The target was the iron-sulfur cluster assembly protein from Desmospora.

Target sequence: MEVIIEPNTHQRLMECRPTTDAALRLAALHEGCGCGATLLYEMNWDLPQPDDLRQEVGSITVVVDRESALYFDSTLQVEHLPDANGFSLKSANQIYLSNTAL

Starting antibody Fv (chains H: and L:, each numbered sequentially; target residues take no prefix): VH: EVKLVESGGGLVKPGGSLKLSCAASGFTISKYAMSWVRQTADKRLEWVASIYRSGNTYYSGSVKGRFTISRDIARNILYLQMSSLRSEDTAMYYCARYGYSGRSLQHWGQGTLVTVSS VL: DVVVTQTPLSLPVSLGDQASISCRSSEVVPDIAGLYFLEWYLQKPGQSPKLLIYKASLRAPGVPDRFSGSGSGTDFTLKISRVEAEDLGVYYCFDDREGLAKFGGGTKLEIK

Computed backbone of the complex, before any changes:
Amino acid sequence: MEVIIEPNTHQRLMECRPTTDAALRLAALHEGCGCGATLLYEMNWDLPQPDDLRQEVGSITVVVDRESALYFDSTLQVEHLPDANGFSLKSANQIYLSNTAL
Amino acid sequence: EVKLVESGGGLVKPGGSLKLSCAASGFTISKYAMSWVRQTADKRLEWVASIYRSGNTYYSGSVKGRFTISRDIARNILYLQMSSLRSEDTAMYYCARYGYSGRSLQHWGQGTLVTVSS
Amino acid sequence: DVVVTQTPLSLPVSLGDQASISCRSSEVVPDIAGLYFLEWYLQKPGQSPKLLIYKASLRAPGVPDRFSGSGSGTDFTLKISRVEAEDLGVYYCFDDREGLAKFGGGTKLEIK
Repeated sequence: MEVIIEPNTHQRLMECRPTTDAALRLAALHEGCGCGATLLYEMNWDLPQPDDLRQEVGSITVVVDRESALYFDSTLQVEHLPDANGFSLKSANQIYLSNTAL
Repeated sequence: EVKLVESGGGLVKPGGSLKLSCAASGFTISKYAMSWVRQTADKRLEWVASIYRSGNTYYSGSVKGRFTISRDIARNILYLQMSSLRSEDTAMYYCARYGYSGRSLQHWGQGTLVTVSS
Repeated sequence: DVVVTQTPLSLPVSLGDQASISCRSSEVVPDIAGLYFLEWYLQKPGQSPKLLIYKASLRAPGVPDRFSGSGSGTDFTLKISRVEAEDLGVYYCFDDREGLAKFGGGTKLEIK
């Protein structure tokens, strides 16, 4: 899995990062009792965990837990949305998050 | 890195109460679902209770109404308040943490022994 | 209530043997896109249980490829292609559904 962050978005992420130890977590969360549960996507700051898939994108560490990785495409893009003051997460095939605050 | 350390076990009489603690480090307890799992002398494992990121709690039928799972987010501690204890509650009690997305118990503590005996 | 039945309860082997352990849930195990919420754990003597297999078939980090999980619906299997001394212990399957979770009774893998 590869995460693409363009320089302008990278700069905005650095400004939002709560501590130098924080990583950008991308997650696909299972909801409900498993009776055809819906995936909910999340992008947020977290401490890296031992079993995370990890990628350094400039000064930003991106982490994904192994269960979540099953539900993401191989190439992901994080973009800053200046007009909405938030960020999007998408692939060529899917928008996972159209706008989220960090 | 991730550490879970249980404490508070001991010998208690039937009908008694005991509060178990699980000190967590290496992660923020409010961001992960967690469970108590117990193991009896015959080596059987039994899921006891879970608390989810939302704060929702779930209990096995064998302990519902007698046990309360809770957490202190500020101190990063998981608790199990046990009441109306019975001899069949005698077990090693493990604290365990789910993965971030919440369906596998990836980290386990060393356990704390609870013995319920007259 | 869900009942999870594991067989055999004891599995004596020689080193290098293939081992096979069965897990059956009384209710269909939940899935998303064929990824079933069923795990396998190994407890070695004197240790806490450790995750071995998740989503019925995926190996946890560091688990050797001689371990494989398979199955669907209510019937699941763990196989060890060549048993090594470090594989000895008790194996548990876990029907892991939110709000109601059950372990199998365990299978002790031991030297005969």

All structures and effects on binding described here came from computational prediction, and none was measured.

## Mutant 1

The replacements were H:Tyr100 to Asp, H:Ser101 to Asn, H:Arg103 to Asn and H:Gln106 to Arg, all in CDR-H3. The tyrosine had lain against Arg25, Ala27, Leu29, Glu42 and Asp65, hydrogen-bonding to Glu42. The serine had bonded to Asp65 and the arginine to the Gly32 backbone, while the glutamine grazed Glu67.

Computed binding fell sharply from that of the parent, the starting Fv. No reliable pose emerged, perhaps because an aspartate near Glu42 and Asp65 traded packing for repulsion.

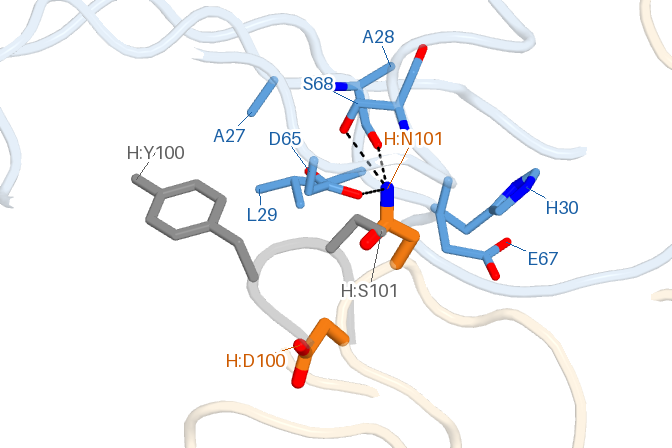
H:Ser101 to Asn and H:Tyr100 to Asp near Leu29 and Asp65, with old side chains gray, new ones orange and target residues blue. These views use one predicted model apiece and draw its polar contacts as dashes; a bond that most other predictions lack is treated as absent in the text.

## Mutant 2

H:Tyr100 to Lys changed the ring beside Glu42, and L:Ile32 to Leu changed a CDR-L1 contact with His30, Ala37 and Tyr71. The calculation strongly disfavored the pair and could not place the antibody with confidence. A positive charge seemed no substitute for the ring, although the leucine may have contributed.

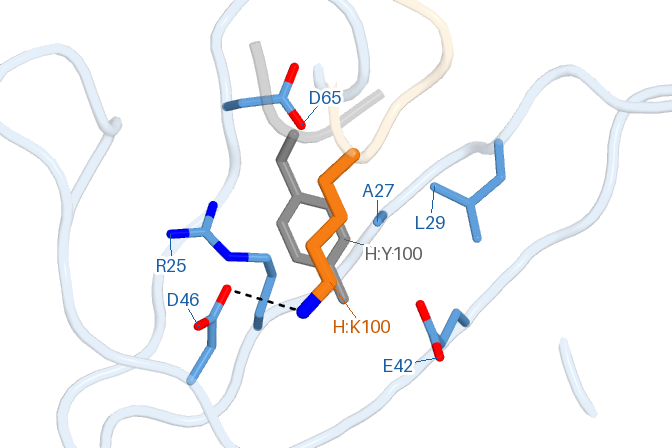
H:Tyr100 to Lys among Arg25, Glu42 and Asp65.

## Mutant 3

H:Tyr100 to Ser and L:Ile32 to Gln revisited those sites, alongside H:Lys31 to Leu and L:Glu98 to Arg. The lysine had held Asp46 by a salt bridge and bonded to the Trp45 backbone; the glutamate had rested on Gly32 and Cys33. Computed binding went far down. The pose was uncertain, so lost packing and charge pairing were only a plausible explanation.

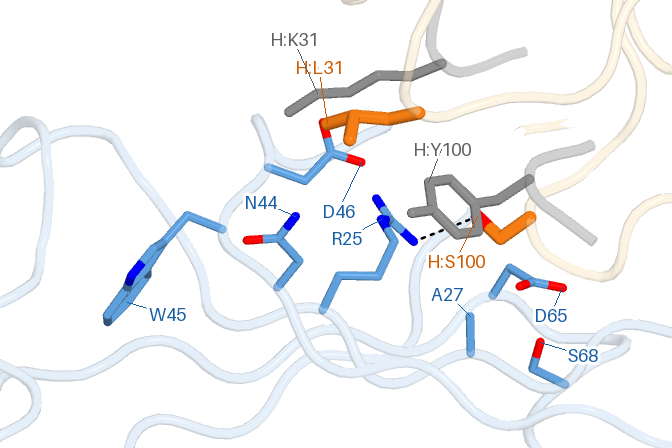
H:Tyr100 to Ser and H:Lys31 to Leu, with Arg25, Trp45 and Asp46.

## Mutant 4

H:Tyr32 to Phe removed a hydroxyl from a residue bonded to Asp46, H:Arg53 to Met removed the charge paired with Glu42, and L:Glu98 to Asn shortened the side chain on Gly32 and Cys33. This set was heavily disfavored. No convincing complex formed even with H:Tyr100 intact, suggesting that polar contacts elsewhere mattered too.

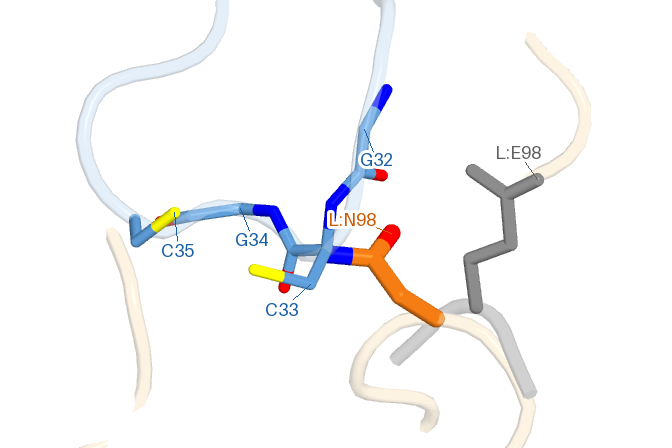
L:Glu98 to Asn near Gly32 and Cys33, overlaid on the parent's pose.

## Mutant 5

H:Tyr100 to Trp and L:Ile32 to Ala came with H:Ser104 to Pro and L:Leu35 to Ile. The serine had hydrogen-bonded to Glu67, and the leucine had touched Leu70 and Tyr71. Computed binding dropped steeply, leaving the pose unresolved. Proline cannot donate that hydrogen bond, and tryptophan may have fitted the tyrosine's site poorly.

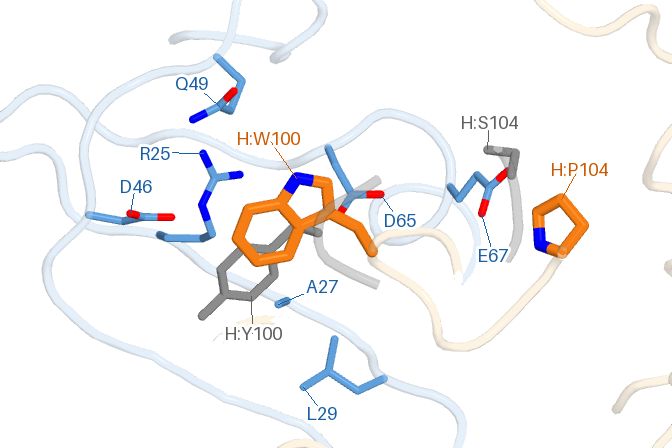
H:Tyr100 to Trp and H:Ser104 to Pro, with Leu29, Asp65 and Glu67.

## Mutant 6

H:Arg53 to Trp and H:Arg97 to Phe replaced polar partners of Glu42 and Gln49, respectively. L:Lys55 to Gln altered a link to His30 and Glu67, and L:Leu58 to Val a contact with Leu70. The calculation disfavored this by a wide margin and gave no dependable pose. Removing positive charges from opposite an acidic surface was a likely cost.

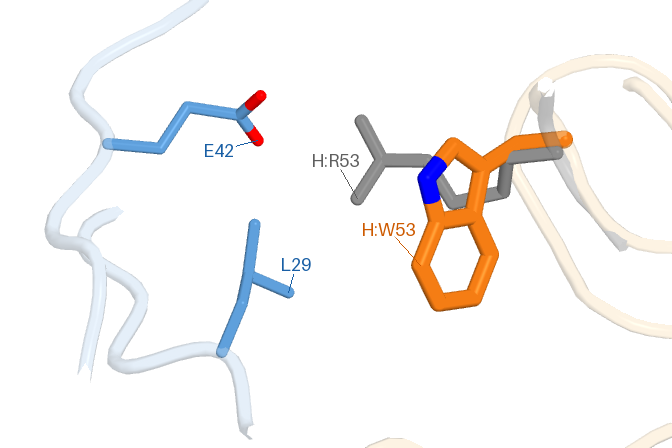
H:Arg53 to Trp near Leu29 and Glu42, overlaid on the parent's pose.

## Mutant 7

H:Ser101 to Thr affected contacts with Leu29 and Asp65, and L:Leu58 to Phe the contact with Leu70. H:Phe27 to Tyr and L:Arg97 to Leu changed residues that only brushed Gln49 and Cys33, respectively.

Computed binding went down. The antibody sat differently, with L:Phe58 against Pro50 and Asp51, and neither H:Tyr27 nor L:Leu97 in steady contact. H:Thr101 touched Arg25, Leu29 and Asp65 but lacked the serine's hydrogen bond, possibly part of the penalty.

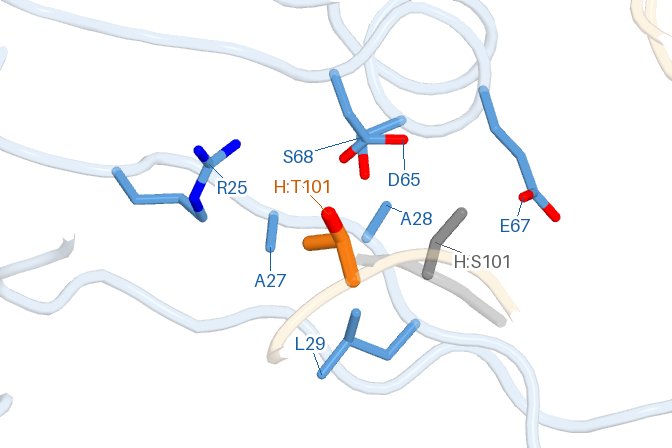
H:Ser101 to Thr beside Arg25, Leu29 and Asp65.

## Mutant 8

H:Ser104 to Tyr and L:Tyr54 to His both changed neighbors of Glu67, the first hydrogen-bonded to it and the second packed against it. The mutant was disfavored by the calculation. H:Tyr104 leaned on Glu67 without bonding, and L:His54 scarcely reached it. H:Arg103 gained His30, while L:Leu35 lost Leu70. A looser hold on Glu67 probably contributed.

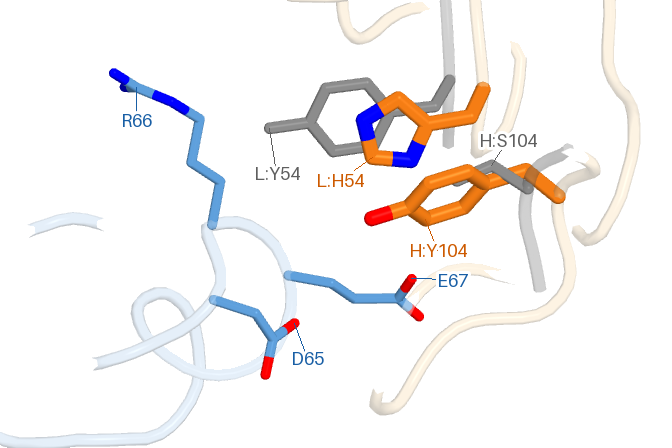
L:Tyr54 to His and H:Ser104 to Tyr around Glu67.

## Mutant 9

H:Tyr100 to Gln, L:Leu58 to Ile and L:Glu98 to Asn altered contacts with the Leu29 patch, Leu70 and the Gly32 loop, in that order. A large fall in computed binding followed, with no trustworthy pose. Glutamine can hydrogen-bond but presumably could not supply the ring's broad surface.

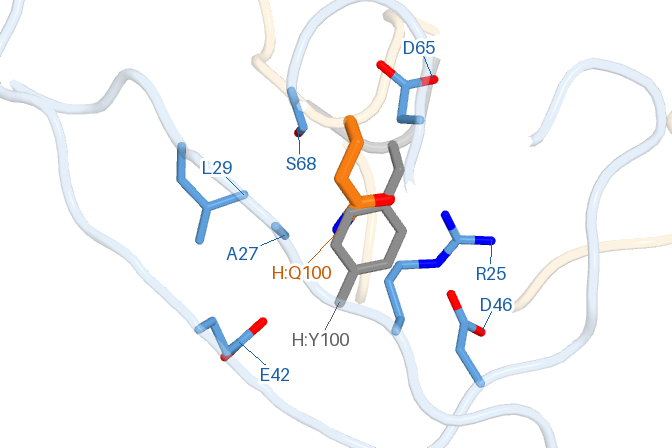
H:Tyr100 to Gln among Arg25, Leu29 and Glu42.

## Mutant 10

H:Lys31 to Asp reversed the charge facing Asp46, and L:Phe37 to Leu removed a ring lying on His30. The calculation strongly disfavored them and left the docking uncertain. Repulsion from Asp46, poorer packing on His30, or both could have been responsible.

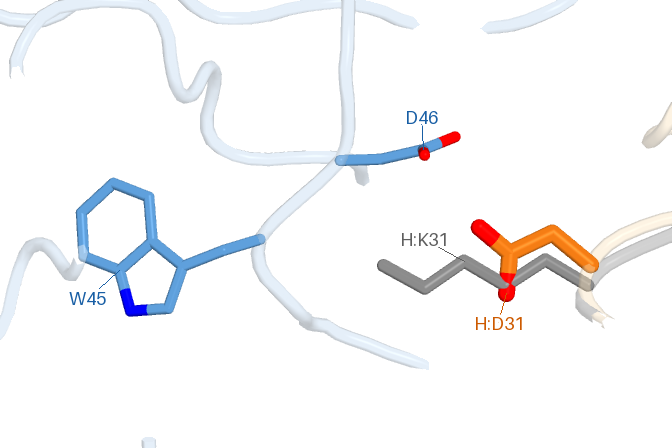
H:Lys31 to Asp near Trp45 and Asp46, overlaid on the parent's pose.

## Mutant 11

H:Tyr100 to Asp was combined with L:Ile32 to Trp, at the contact with His30, Ala37 and Tyr71, and L:Lys55 to Ser, at the link to His30 and Glu67. Computed binding plunged, and no pose was secure. Less favorable charge and crowding by tryptophan were both possible causes.

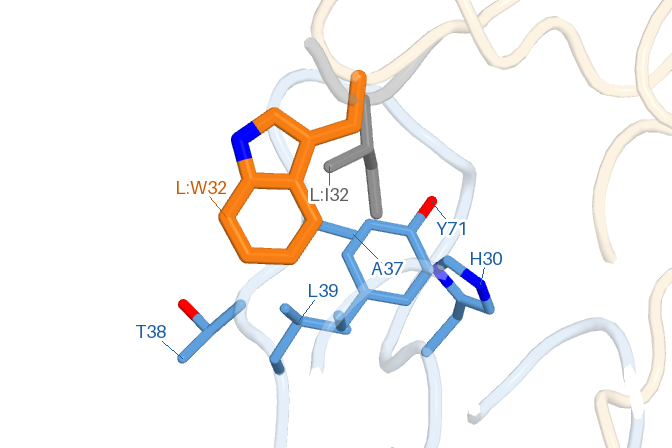
L:Ile32 to Trp near His30, Ala37 and Tyr71, overlaid on the parent's pose.

## Mutant 12

H:Ser104 to Thr added a methyl to the residue bonded to Glu67, and L:Leu58 to Tyr enlarged the one on Leu70. Computed binding went up, and this mutant became the parent.

H:Thr104 kept the hydrogen bond and also packed against Glu67, while L:Tyr58 stayed on Leu70. H:Arg103 gained His30 and L:Tyr54 gained Arg66, although L:Glu39 came near the like-charged Glu67. Extra packing around a preserved bond may have helped, but neither replacement was tested alone.

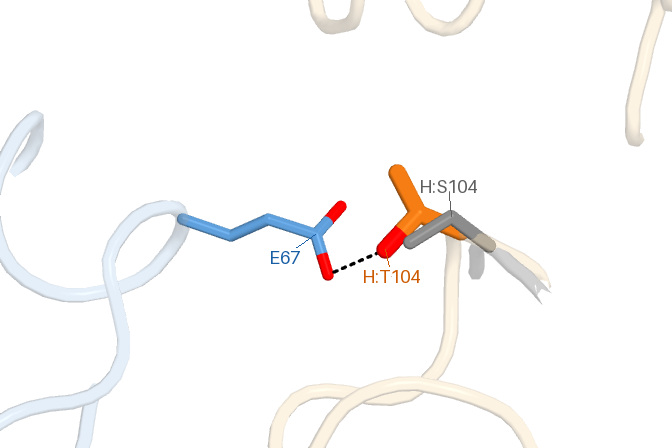
H:Ser104 to Thr beside Glu67.

## Mutant 13

H:Gly99 to Ser put a side chain where glycine had just reached Glu67. H:Thr57 to Ile, L:Ala33 to Lys and L:Leu100 to Asn changed residues without steady target contacts. The calculation favored the set, and all four were carried forward.

H:Ser99 hydrogen-bonded to Glu67, L:Lys33 lay against Tyr71, and the L:Ile32 backbone bonded to Tyr71; the other two replacements stayed out of contact. Glu67 lost its salt bridge to L:Lys55 but also its close approach to L:Glu39. The gains at Glu67 and Tyr71 plausibly outweighed the lost bridge.

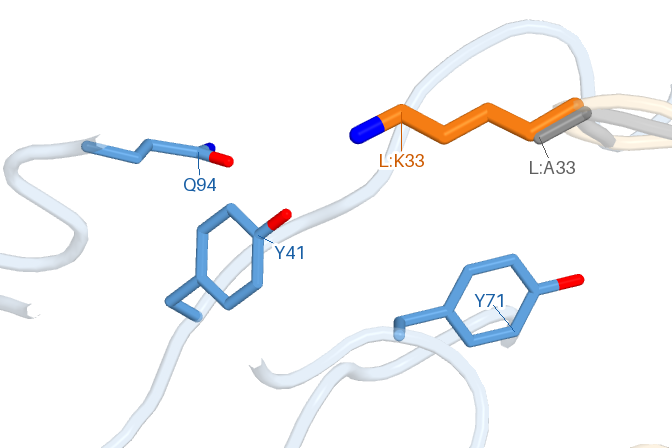
L:Ala33 to Lys with Tyr41, Tyr71 and Gln94.

## Mutant 14

H:Arg53 to Leu replaced a partner of Glu31 and Glu42, H:Tyr100 to Asn the ring on the Leu29 patch, and L:Pro61 to Asp a contact with Asp51 and Arg66. Computed binding fell far below the parent's, without a well-defined complex. Changing both the arginine and the tyrosine may have left Glu42 unsatisfied.

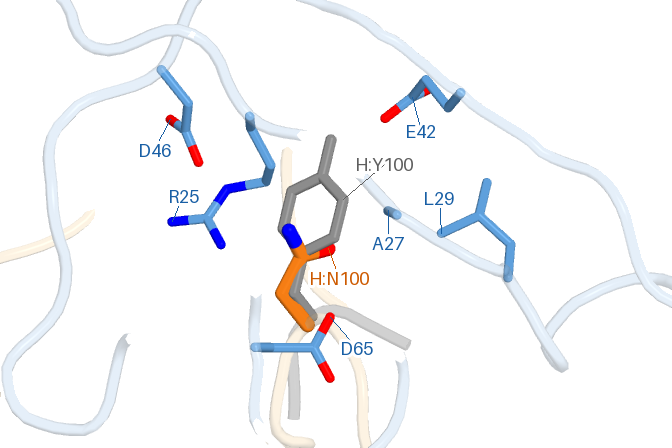
H:Tyr100 to Asn near Leu29, Glu42 and Asp65, overlaid on the parent's pose.

## Mutant 15

H:Tyr32 to Met and H:Tyr100 to Leu replaced tyrosines bonded to Asp46 and Glu42, respectively. The pair was strongly disfavored by the calculation.

In a shifted pose, H:Met32 made no steady contact, and H:Leu100 touched Arg25, Glu42 and Asn44 with no hydrogen bond. Heavy-chain contacts with Trp45, Gln49 and Pro50 disappeared, though L:Lys55 regained its bridge to Glu67. Hydrophobic bulk alone apparently could not stand in for these tyrosines.

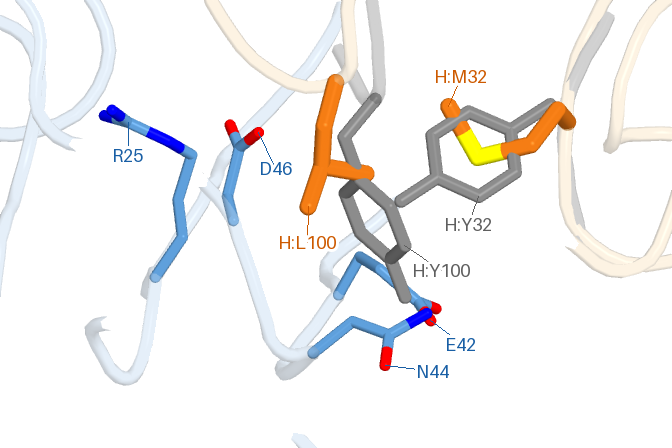
H:Tyr100 to Leu and H:Tyr32 to Met near Glu42 and Asp46, with the parent overlaid on the new pose.

## Mutant 16

H:Thr104 to Tyr changed a hydrogen-bond donor to Glu67, and L:Asp31 to Ser a residue skimming Gly36. Computed binding went down markedly.

Tyrosine again touched Glu67 without bonding, and L:Ser31 had no lasting contact. L:Lys55 exchanged its His30 bond for a bridge to Glu67, and H:Gln106 bonded to Asp51. Together with mutant 8, this suggested that H:104 needed its hydroxyl close to the backbone.

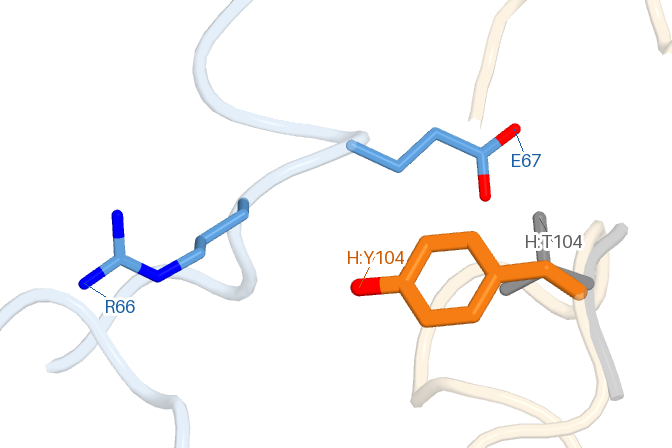
H:Thr104 to Tyr beside Arg66 and Glu67.

## Mutant 17

H:Ala33 to Gly removed a methyl that had grazed Glu31, while L:Asp96 to Asn and L:Ala101 to Pro changed CDR-L3 residues with no steady target contact. The calculation favored this mutant, and its replacements were kept.

None of the new residues engaged the target consistently. Instead, the H:Ser54 backbone bonded to Glu31 and H:Arg103 to the Glu31 backbone, while heavy-chain contacts with Trp45, Gln49 and Pro50 were lost. Direct contacts did not explain the gain; the loops may have settled differently around Glu31.

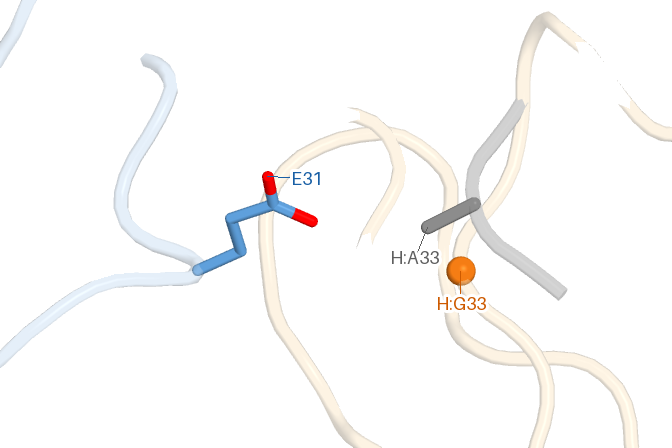
H:Ala33 to Gly beside Glu31.

## What the predictions favored

Mutant 17, which also carried the replacements of mutants 12 and 13, was the best design, with computed binding far above that of the starting Fv.

Final sequence: VH: EVKLVESGGGLVKPGGSLKLSCAASGFTISKYGMSWVRQTADKRLEWVASIYRSGNIYYSGSVKGRFTISRDIARNILYLQMSSLRSEDTAMYYCARYSYSGRTLQHWGQGTLVTVSS VL: DVVVTQTPLSLPVSLGDQASISCRSSEVVPDIKGLYFLEWYLQKPGQSPKLLIYKASYRAPGVPDRFSGSGSGTDFTLKISRVEAEDLGVYYCFDNREGNPKFGGGTKLEIK

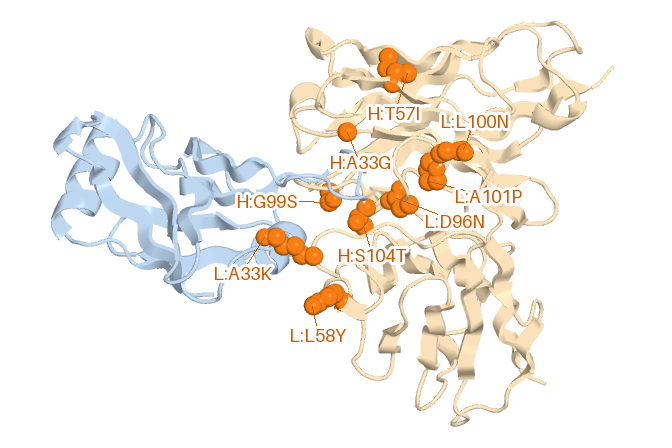
The final complex, with the target pale blue, the binder pale orange and side chains that differ from the start as orange spheres.

In this confidently predicted interface, CDR-H3 supplied the core. The predictions favored tyrosine at H:100, covering Arg25, Ala27, Leu29 and Asp65 while bonding to Glu42. Every mutant that replaced it fared much worse, though each carried other changes too. Around it they favored small hydroxyl side chains: H:Ser99 and H:Thr104 for Glu67, and H:Ser101 for Asp65 and Ser68, with its backbone bonded to His30 and Glu31. CDR-H2 and H:Arg103 also held Glu31, and H:Lys31 paired with Asp46.

On the light chain, they favored aliphatic and aromatic surfaces: L:Ile32 and L:Lys33 against Leu39 and Tyr71, L:Leu35, L:Tyr54 and L:Tyr58 around Leu70, and L:Phe37 on His30, to which L:Lys55 hydrogen-bonded. They disfavored combinations that removed the H:100 tyrosine, put tyrosine or proline at H:104, or neutralized or reversed positive charges facing the target's acidic residues.